Mutating a minibinder against an acyltransferase

The target is acyl-ACP--UDP-N-acetylglucosamine O-acyltransferase from Lachnospiraceae.

Target sequence: MKKYELIREISNMCRGEMESNITEIETDNLDVYMKEHISKAASCEKTVLDNGCVTYDVITNGLKEKYTFSEI

Starting binder: RNFLLLYMEVLIHQIQKQFKSEEAQRAVERMRELYENMGGPETAEEFQQILERFAQRDPELREYLRFFKRAVKRQEAAEAAAN

Here is the predicted structure of the unmutated complex.
């Protein structure tokens, strides 16, 4: 079980503003975590950043979210 | 690139969204300058000092300050290990 800080950014098309938060989560597998927490209809693209963070870009019917995980 | 930039962007947005005073507006302006001129540990320290002033008045920002401080330590440890 590994701990991460999760930065979640949500693009709000109606307002043109970003909504965001930072939370702490534990998981053995980030891909499993994402499958459990996003819509079945969403597209999800994983990127591993040079700094070691893992980012998922999630698109669902006009909503764009970015999940960035930083291991604690 | 420095993963602290993601944390800084979120924190600037939260302060700008929640606080409307002239003090907050000036603080946001300074925080954006620091964000744009990320020059290392000194920049993160000043950013943290600004955030501490608002966290005294807001429990939610106190939690974000805790996340930011922990992230700064992780960045410093990672940079030291890369030597």
């Amino acid at each position: 079980m590994k701990k991460y800080e999760l930065i979640r950014e949500i693009s709000n098309m109606c307002r043109g503003e970003m909504e965001s938060n930072i939370t702490e989560i534990e998981t053995d597998n980030l891909d499993v975590y994402m499958k459990e927490h996003i819509s079945k209809a969403a597209s999800c693209e994983k990127t591993v950043l040079d700094n070691g963070c893992v980012t998922y870009d999630v698109i669902t019917n006009g909503l764009k979210e970015k999940y960035t995980f930083s291991e604690i | 690139r420095n993963f602290l930039l993601l944390y800084m962007e979120v924190l600037i947005h939260q302060i700008q969204k929640q606080f409307k005073s002239e003090e907050a507006q000036r603080a946001v302006e300074r925080m954006r300058e620091l964000y744009e001129n990320m020059g290392g540990p000194e920049t993160a320290e000043e950013f943290q000092q600004i955030l501490e002033r608002f966290a005294q008045r807001d429990p939610e920002l106190r939690e974000y300050l805790r996340f930011f401080k922990r992230a700064v330590k992780r960045q410093e440890a990672a940079e030291a290990a890369a030597n």

Every structure and change in binding described here is computed, not measured.

Q: The binder's Phe3 rests on target Cys53, while its Arg70 forms salt bridges with target Glu5 and Glu24 and touches Ile72. Could you tell me whether F3S with R70M is likely to hurt the interaction?

A: Yes, predicted binding falls sharply, so the starting design remains the incumbent, our best so far. The mutant cannot be placed reliably. Losing a positive charge beside the glutamates may matter, but the mutations are not tested separately.

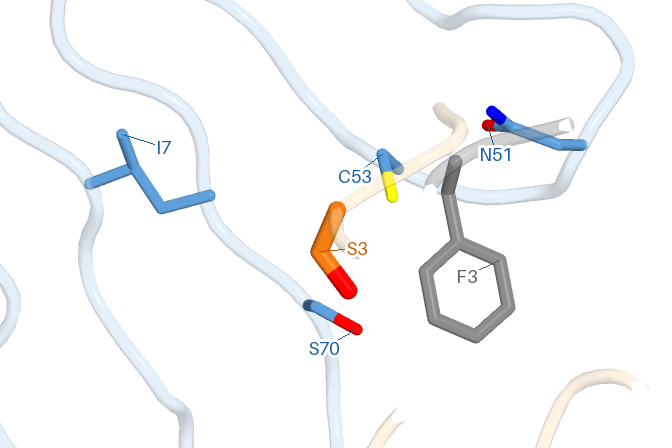
F3S overlaid on the starting pose, with the old side chain gray, the new one orange, and target Ile7, Asn51, Cys53 and Ser70 blue. Dashes in these pictures mark polar contacts in a single prediction; only those that persist from model to model count as bonds in the text.

Q: Binder Tyr7 hydrogen-bonds to target Glu5 and lies against it, Ile7 and Ile22. Is binding preserved in the Y7W mutant?

A: No, it is predicted to be greatly reduced. No convincing complex emerges, perhaps because the larger ring cannot fit.

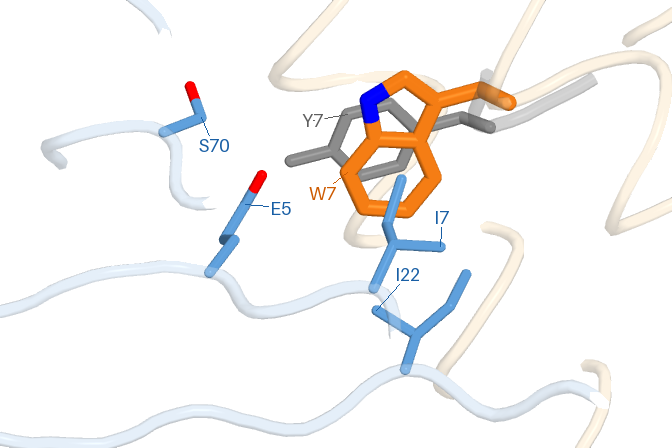
Y7W with target Glu5, Ile7, Ile22 and Ser70.

Q: Binder Tyr7 and Arg70 share target Glu5 as a partner. Evaluate Y7H with R70H: better binder, worse binder, or equivalent?

A: A far worse binder in the prediction, with no dependable placement. Histidine, shorter and mostly uncharged, may be a poor substitute at either position.

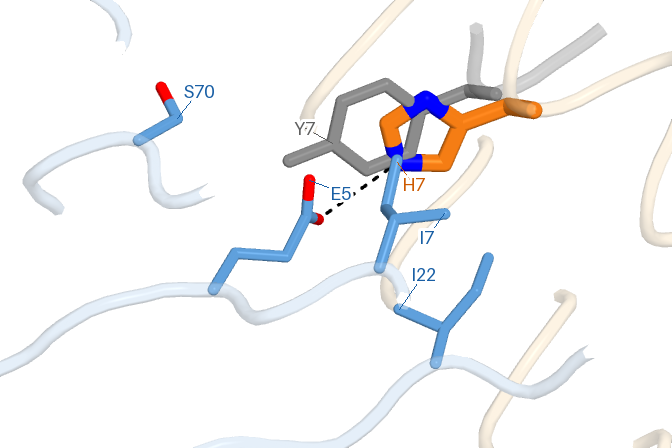
Y7H with target Glu5, Ile7, Ile22 and Ser70.

Q: Binder Phe67 covers target Glu5, Ile22, Thr23 and Glu24. Is F67Y likely to hurt the interaction?

A: No, predicted binding stays about the same, and the incumbent stands. Tyrosine still covers all but Glu24, suggesting that the shared ring does the work.

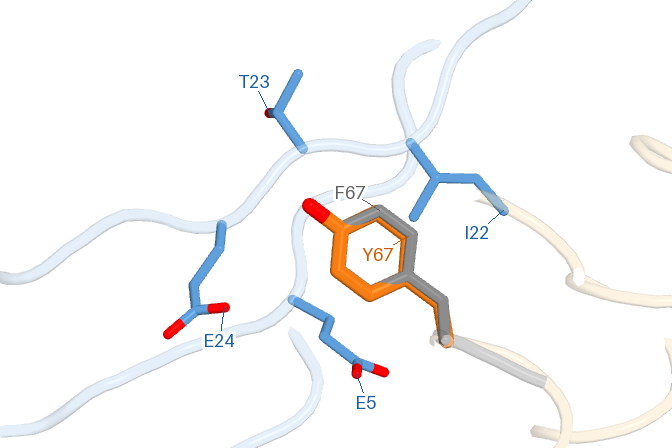
F67Y with target Glu5, Ile22, Thr23 and Glu24.

Q: Binder Leu6 sits against target Ile7 and Thr68. Is binding preserved with L6W?

A: No, the computed loss is large. The binder finds no clear position, possibly because tryptophan is too bulky here.

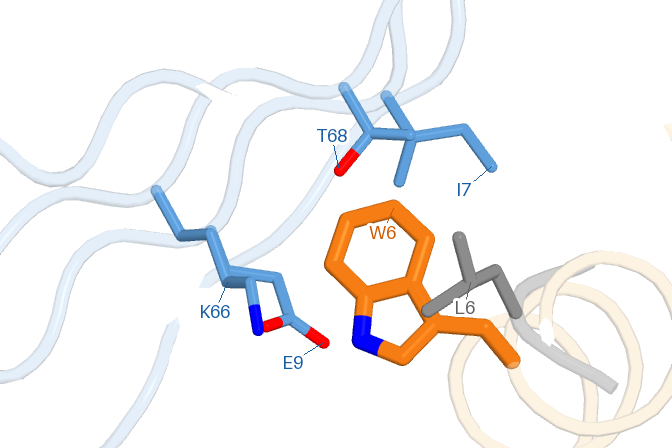
L6W with target Ile7, Glu9, Lys66 and Thr68.

Q: Binder Arg1 has no lasting target contact, and binder Glu9 lies near the target's own Glu9. Evaluate R1S with E9R: better, worse, or equivalent?

A: A better predicted binder, and the new incumbent. Arg9 forms a salt bridge with target Glu9, while Ser1 hydrogen-bonds to the backbone of target Asp50 and Asn51. Turning repulsion into attraction plausibly helps, though either mutation could contribute.

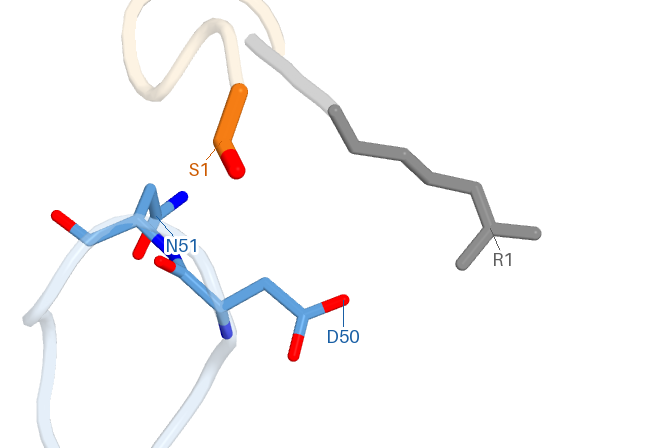
R1S with target Asp50 and Asn51.

Q: Binder Asn2 grazes target Asn51, and binder Phe67 spans target Glu5 and Ile22 through Glu24. Would you expect N2Q with F67K to hurt?

A: Yes, it is predicted to hurt badly. Gln2 only brushes target Leu49. Lys67 hydrogen-bonds to the backbone of target Ile22, which probably cannot make up for the ring's lost packing.

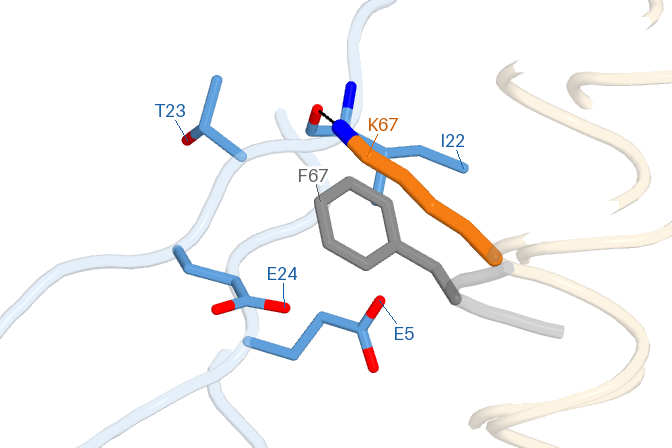
F67K with target Glu5, Ile22, Thr23 and Glu24.

Q: Binder His13 leans on target Met18. Does the H13N mutant preserve binding?

A: No, modelled binding is reduced. Asn13 scarcely reaches target Met18 and Ser20, so the smaller side chain seems to offer too little surface.

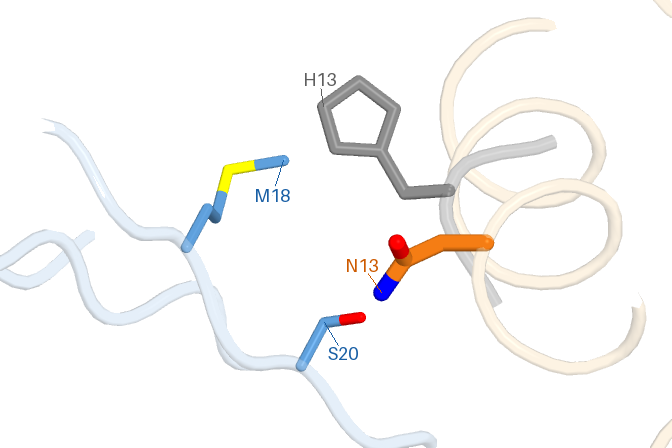
H13N with target Met18 and Ser20.

Q: In the incumbent, Leu6 lies against target Cys53. How would you rate L6P: better, worse, or equivalent?

A: Better, by prediction, and L6P is carried forward. Pro6 settles onto target Ile7 and Thr68, and binder His13 gains a hydrogen bond to target Ser20. Proline often disrupts helices, but near the start of this first helix its compact ring may be tolerated and fit more snugly.

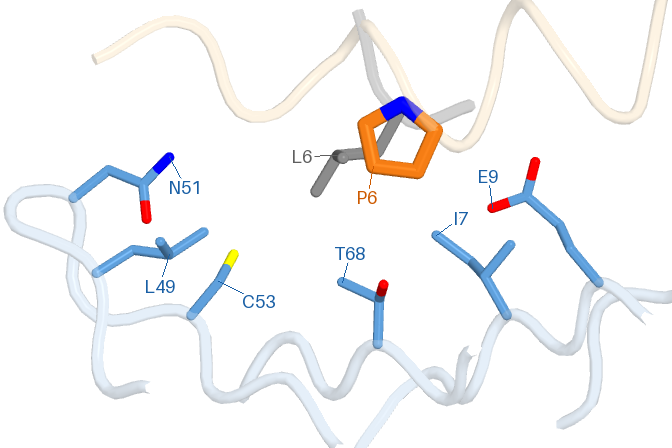
L6P with target residues including Ile7, Cys53 and Thr68.

Q: Binder Tyr7 hydrogen-bonds to target Glu5, and binder Arg70 pairs with target Glu5 and Glu24. Is Y7M with R70E likely to do harm?

A: Yes, a great deal in the prediction. Met7 touches only target Ile7, and Glu70 brings negative charge up to those glutamates. Lost contacts and repulsion probably both contribute.

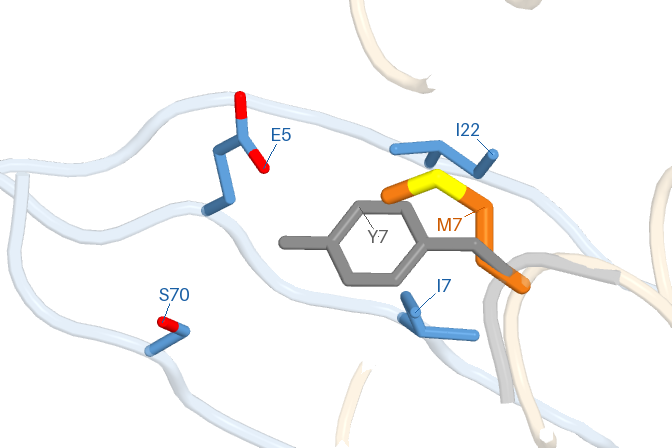
Y7M with target Glu5, Ile7, Ile22 and Ser70.

Q: Y7F removes just the hydroxyl that links binder Tyr7 to target Glu5. Is binding preserved?

A: No, it is predicted to weaken. Phe7 keeps the packing against target Glu5, Ile7 and Ile22, which points to the missing hydrogen bond as the cause.

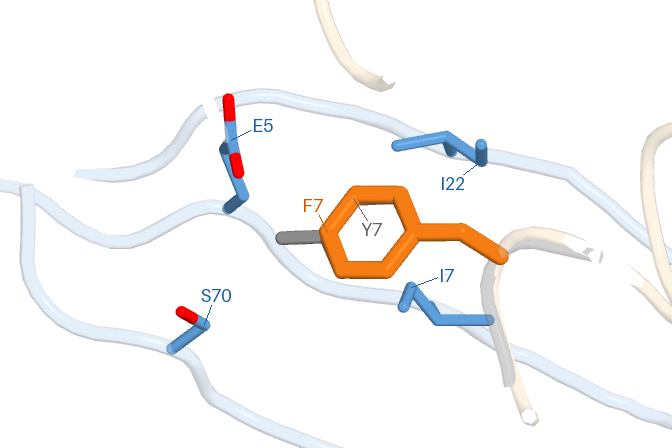
Y7F with target Glu5, Ile7, Ile22 and Ser70.

Q: Binder Val10 touches target Ser20, Asn21 and Ile22, and binder Phe67 continues along that strand to Glu24. Evaluate V10P with F67R: better, worse, or equivalent?

A: Far worse, as computed. Pro10 meets target Glu9 and Ser20 but leaves Ile22, while Arg67 keeps much of the packing and forms a salt bridge with target Glu5. Proline deeper in the helix may distort it, and losing the aromatic ring may also cost.

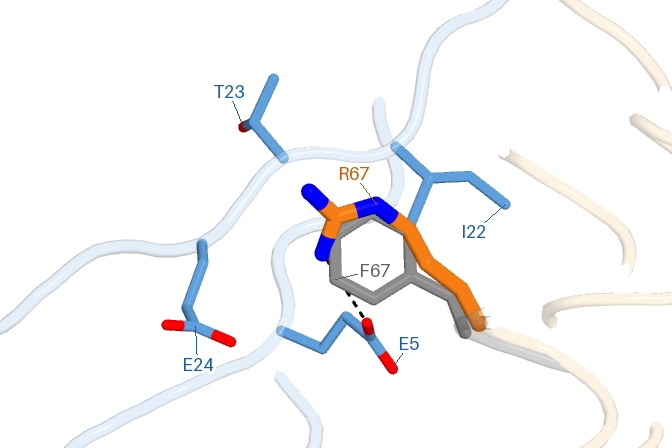
F67R with target Glu5, Ile22, Thr23 and Glu24.

Q: Binder Arg74 pairs with target Glu5, hydrogen-bonds to Ser70 and touches Ile72, and binder Tyr7 also engages that glutamate. Could you say whether Y7S with R74Y is likely to hurt?

A: Yes, predicted binding drops steeply. No trustworthy arrangement is found, perhaps because the network around target Glu5 comes apart.

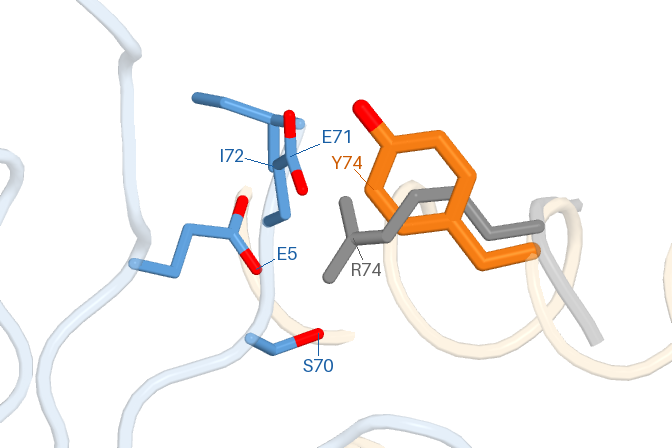
R74Y overlaid on the incumbent's pose, with target Glu5, Ser70, Glu71 and Ile72.

Q: Binder Val10 lies along target Ser20 to Ile22, and binder Arg70 bridges target Glu5 and Glu24. Is binding preserved with V10I and R70K?

A: No, it is predicted to be much weaker. Yet Lys70 keeps the salt bridges, and Ile10 reaches target Ile7, Glu9, Ser20 and Ile22. Elsewhere some contacts form and others break, including binder Pro6 with target Ile7, but they do not clearly explain so large a loss.

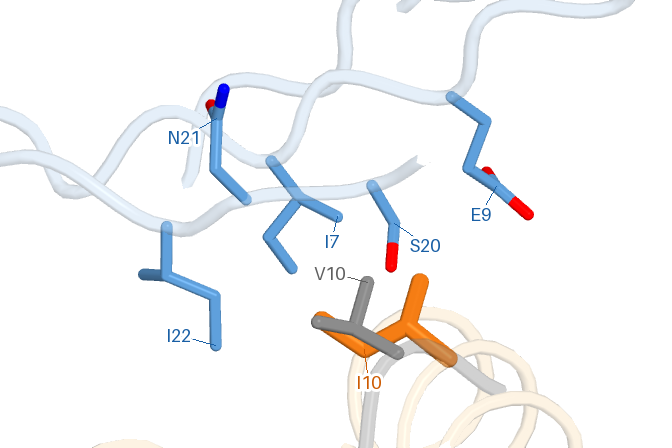
V10I with target Ile7, Glu9, Ser20, Asn21 and Ile22.

Q: Binder Leu11, in the first helix, makes no consistent contact with the target. Is L11I better, worse, or equivalent?

A: Better in the prediction, and this mutant becomes the incumbent. Ile11 has no regular target partner either, so the contacts leave the gain unexplained.

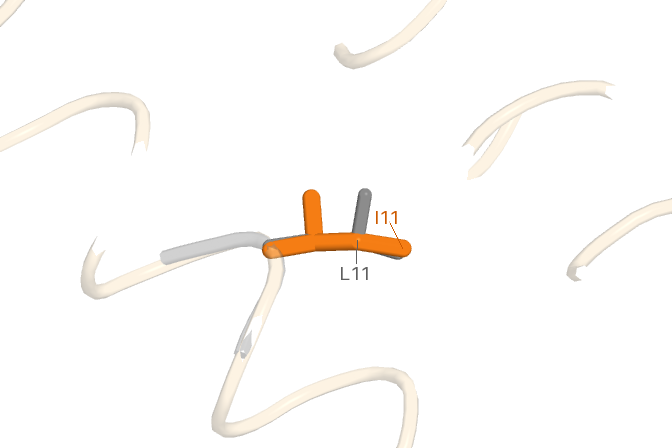
L11I, with no target residue near enough to draw.

Q: Binder Tyr64 touches target Asn21 and Ile22 and hydrogen-bonds to the latter's backbone, beside the patch under binder Phe67. Is Y64L with F67V likely to hurt?

A: Yes, the expected loss is large. Leu64 and Val67 reach only target Ile22, and the hydrogen bond disappears. Smaller aliphatic groups apparently cannot cover the strand as the rings do.

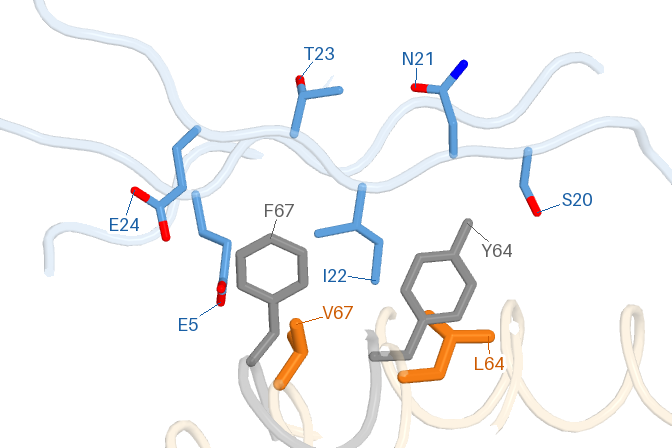
F67V and Y64L with target Glu5 and Ser20 through Glu24.

Q: Binder Pro6 now rests on target Ile7, and binder Phe67 still spans target Glu5 and Ile22 through Glu24. Does P6L with F67L preserve binding?

A: No, computed binding is far lower. Leu6 touches target Ile7, Cys53 and Thr68, while Leu67 retains only target Ile22. Undoing the favorable proline and removing the ring may each play a part.

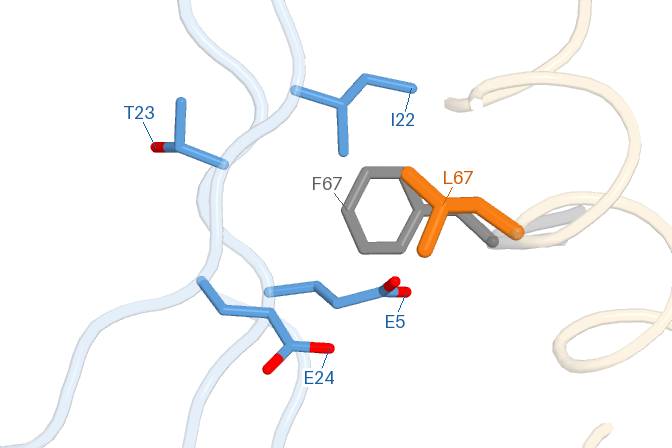
F67L with target Glu5, Ile22, Thr23 and Glu24.

Q: Phe3, in the binder's opening loop, lies against target Asn51 and Cys53. Evaluate F3N: better, worse, or equivalent?

A: About equivalent in predicted binding, so the incumbent stays. Asn3 merely skims those residues, suggesting that this ring contributes little.

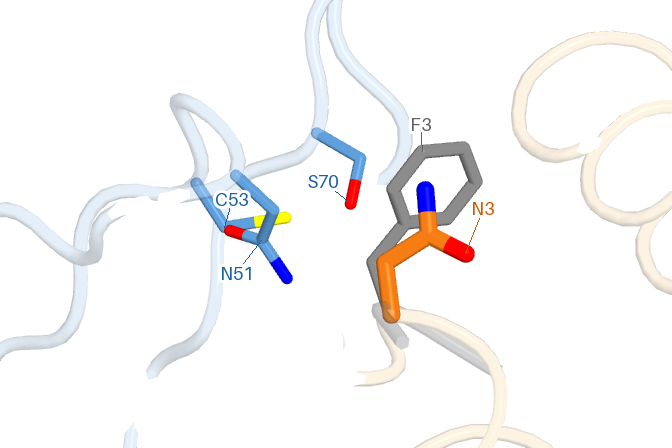
F3N with target Asn51, Cys53 and Ser70.

The best design overall carries R1S, L6P, E9R and L11I. It is predicted to bind far better than the starting design, through a confidently modelled interface.

Its sequence: SNFLLPYMRVIIHQIQKQFKSEEAQRAVERMRELYENMGGPETAEEFQQILERFAQRDPELREYLRFFKRAVKRQEAAEAAAN

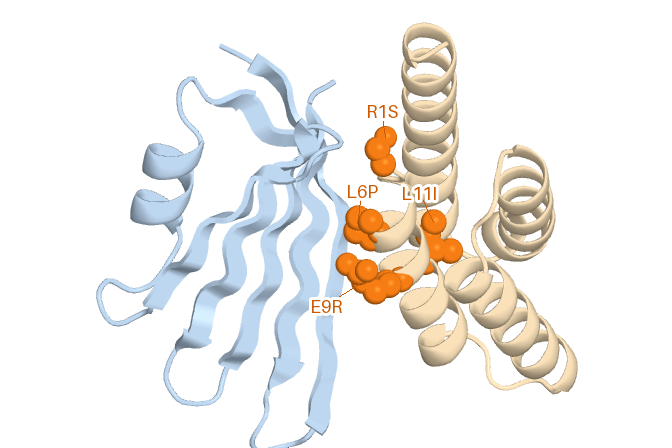
The final complex, with the target pale blue, the binder pale orange, and side chains that differ from the start as orange spheres.

The predictions favor a binder that lays aromatic rings across the target's strands around Ile22 and meets its glutamates with positive charge. On the binder's first helix, that means tyrosine at 7, hydroxyl included, compact proline at 6, and histidine over asparagine at 13. Isoleucine is preferred at 11 for unclear reasons. Val10 and Arg9, the latter facing target Glu9, also belong to the favored pattern, though neither is tested alone.

On the binder's fourth helix, the predictions favor phenylalanine or tyrosine at 67, together with Tyr64, Arg70 facing target Glu5 and Glu24, and Arg74 facing target Glu5. Most of that evidence comes from paired mutations. Binder position 3 appears more forgiving. The changes to avoid, on these predictions, are tryptophan at 6 or 7 and, less certainly, proline at 10, nonaromatic residues at 64 or 67, and negative charge beside the target's glutamates.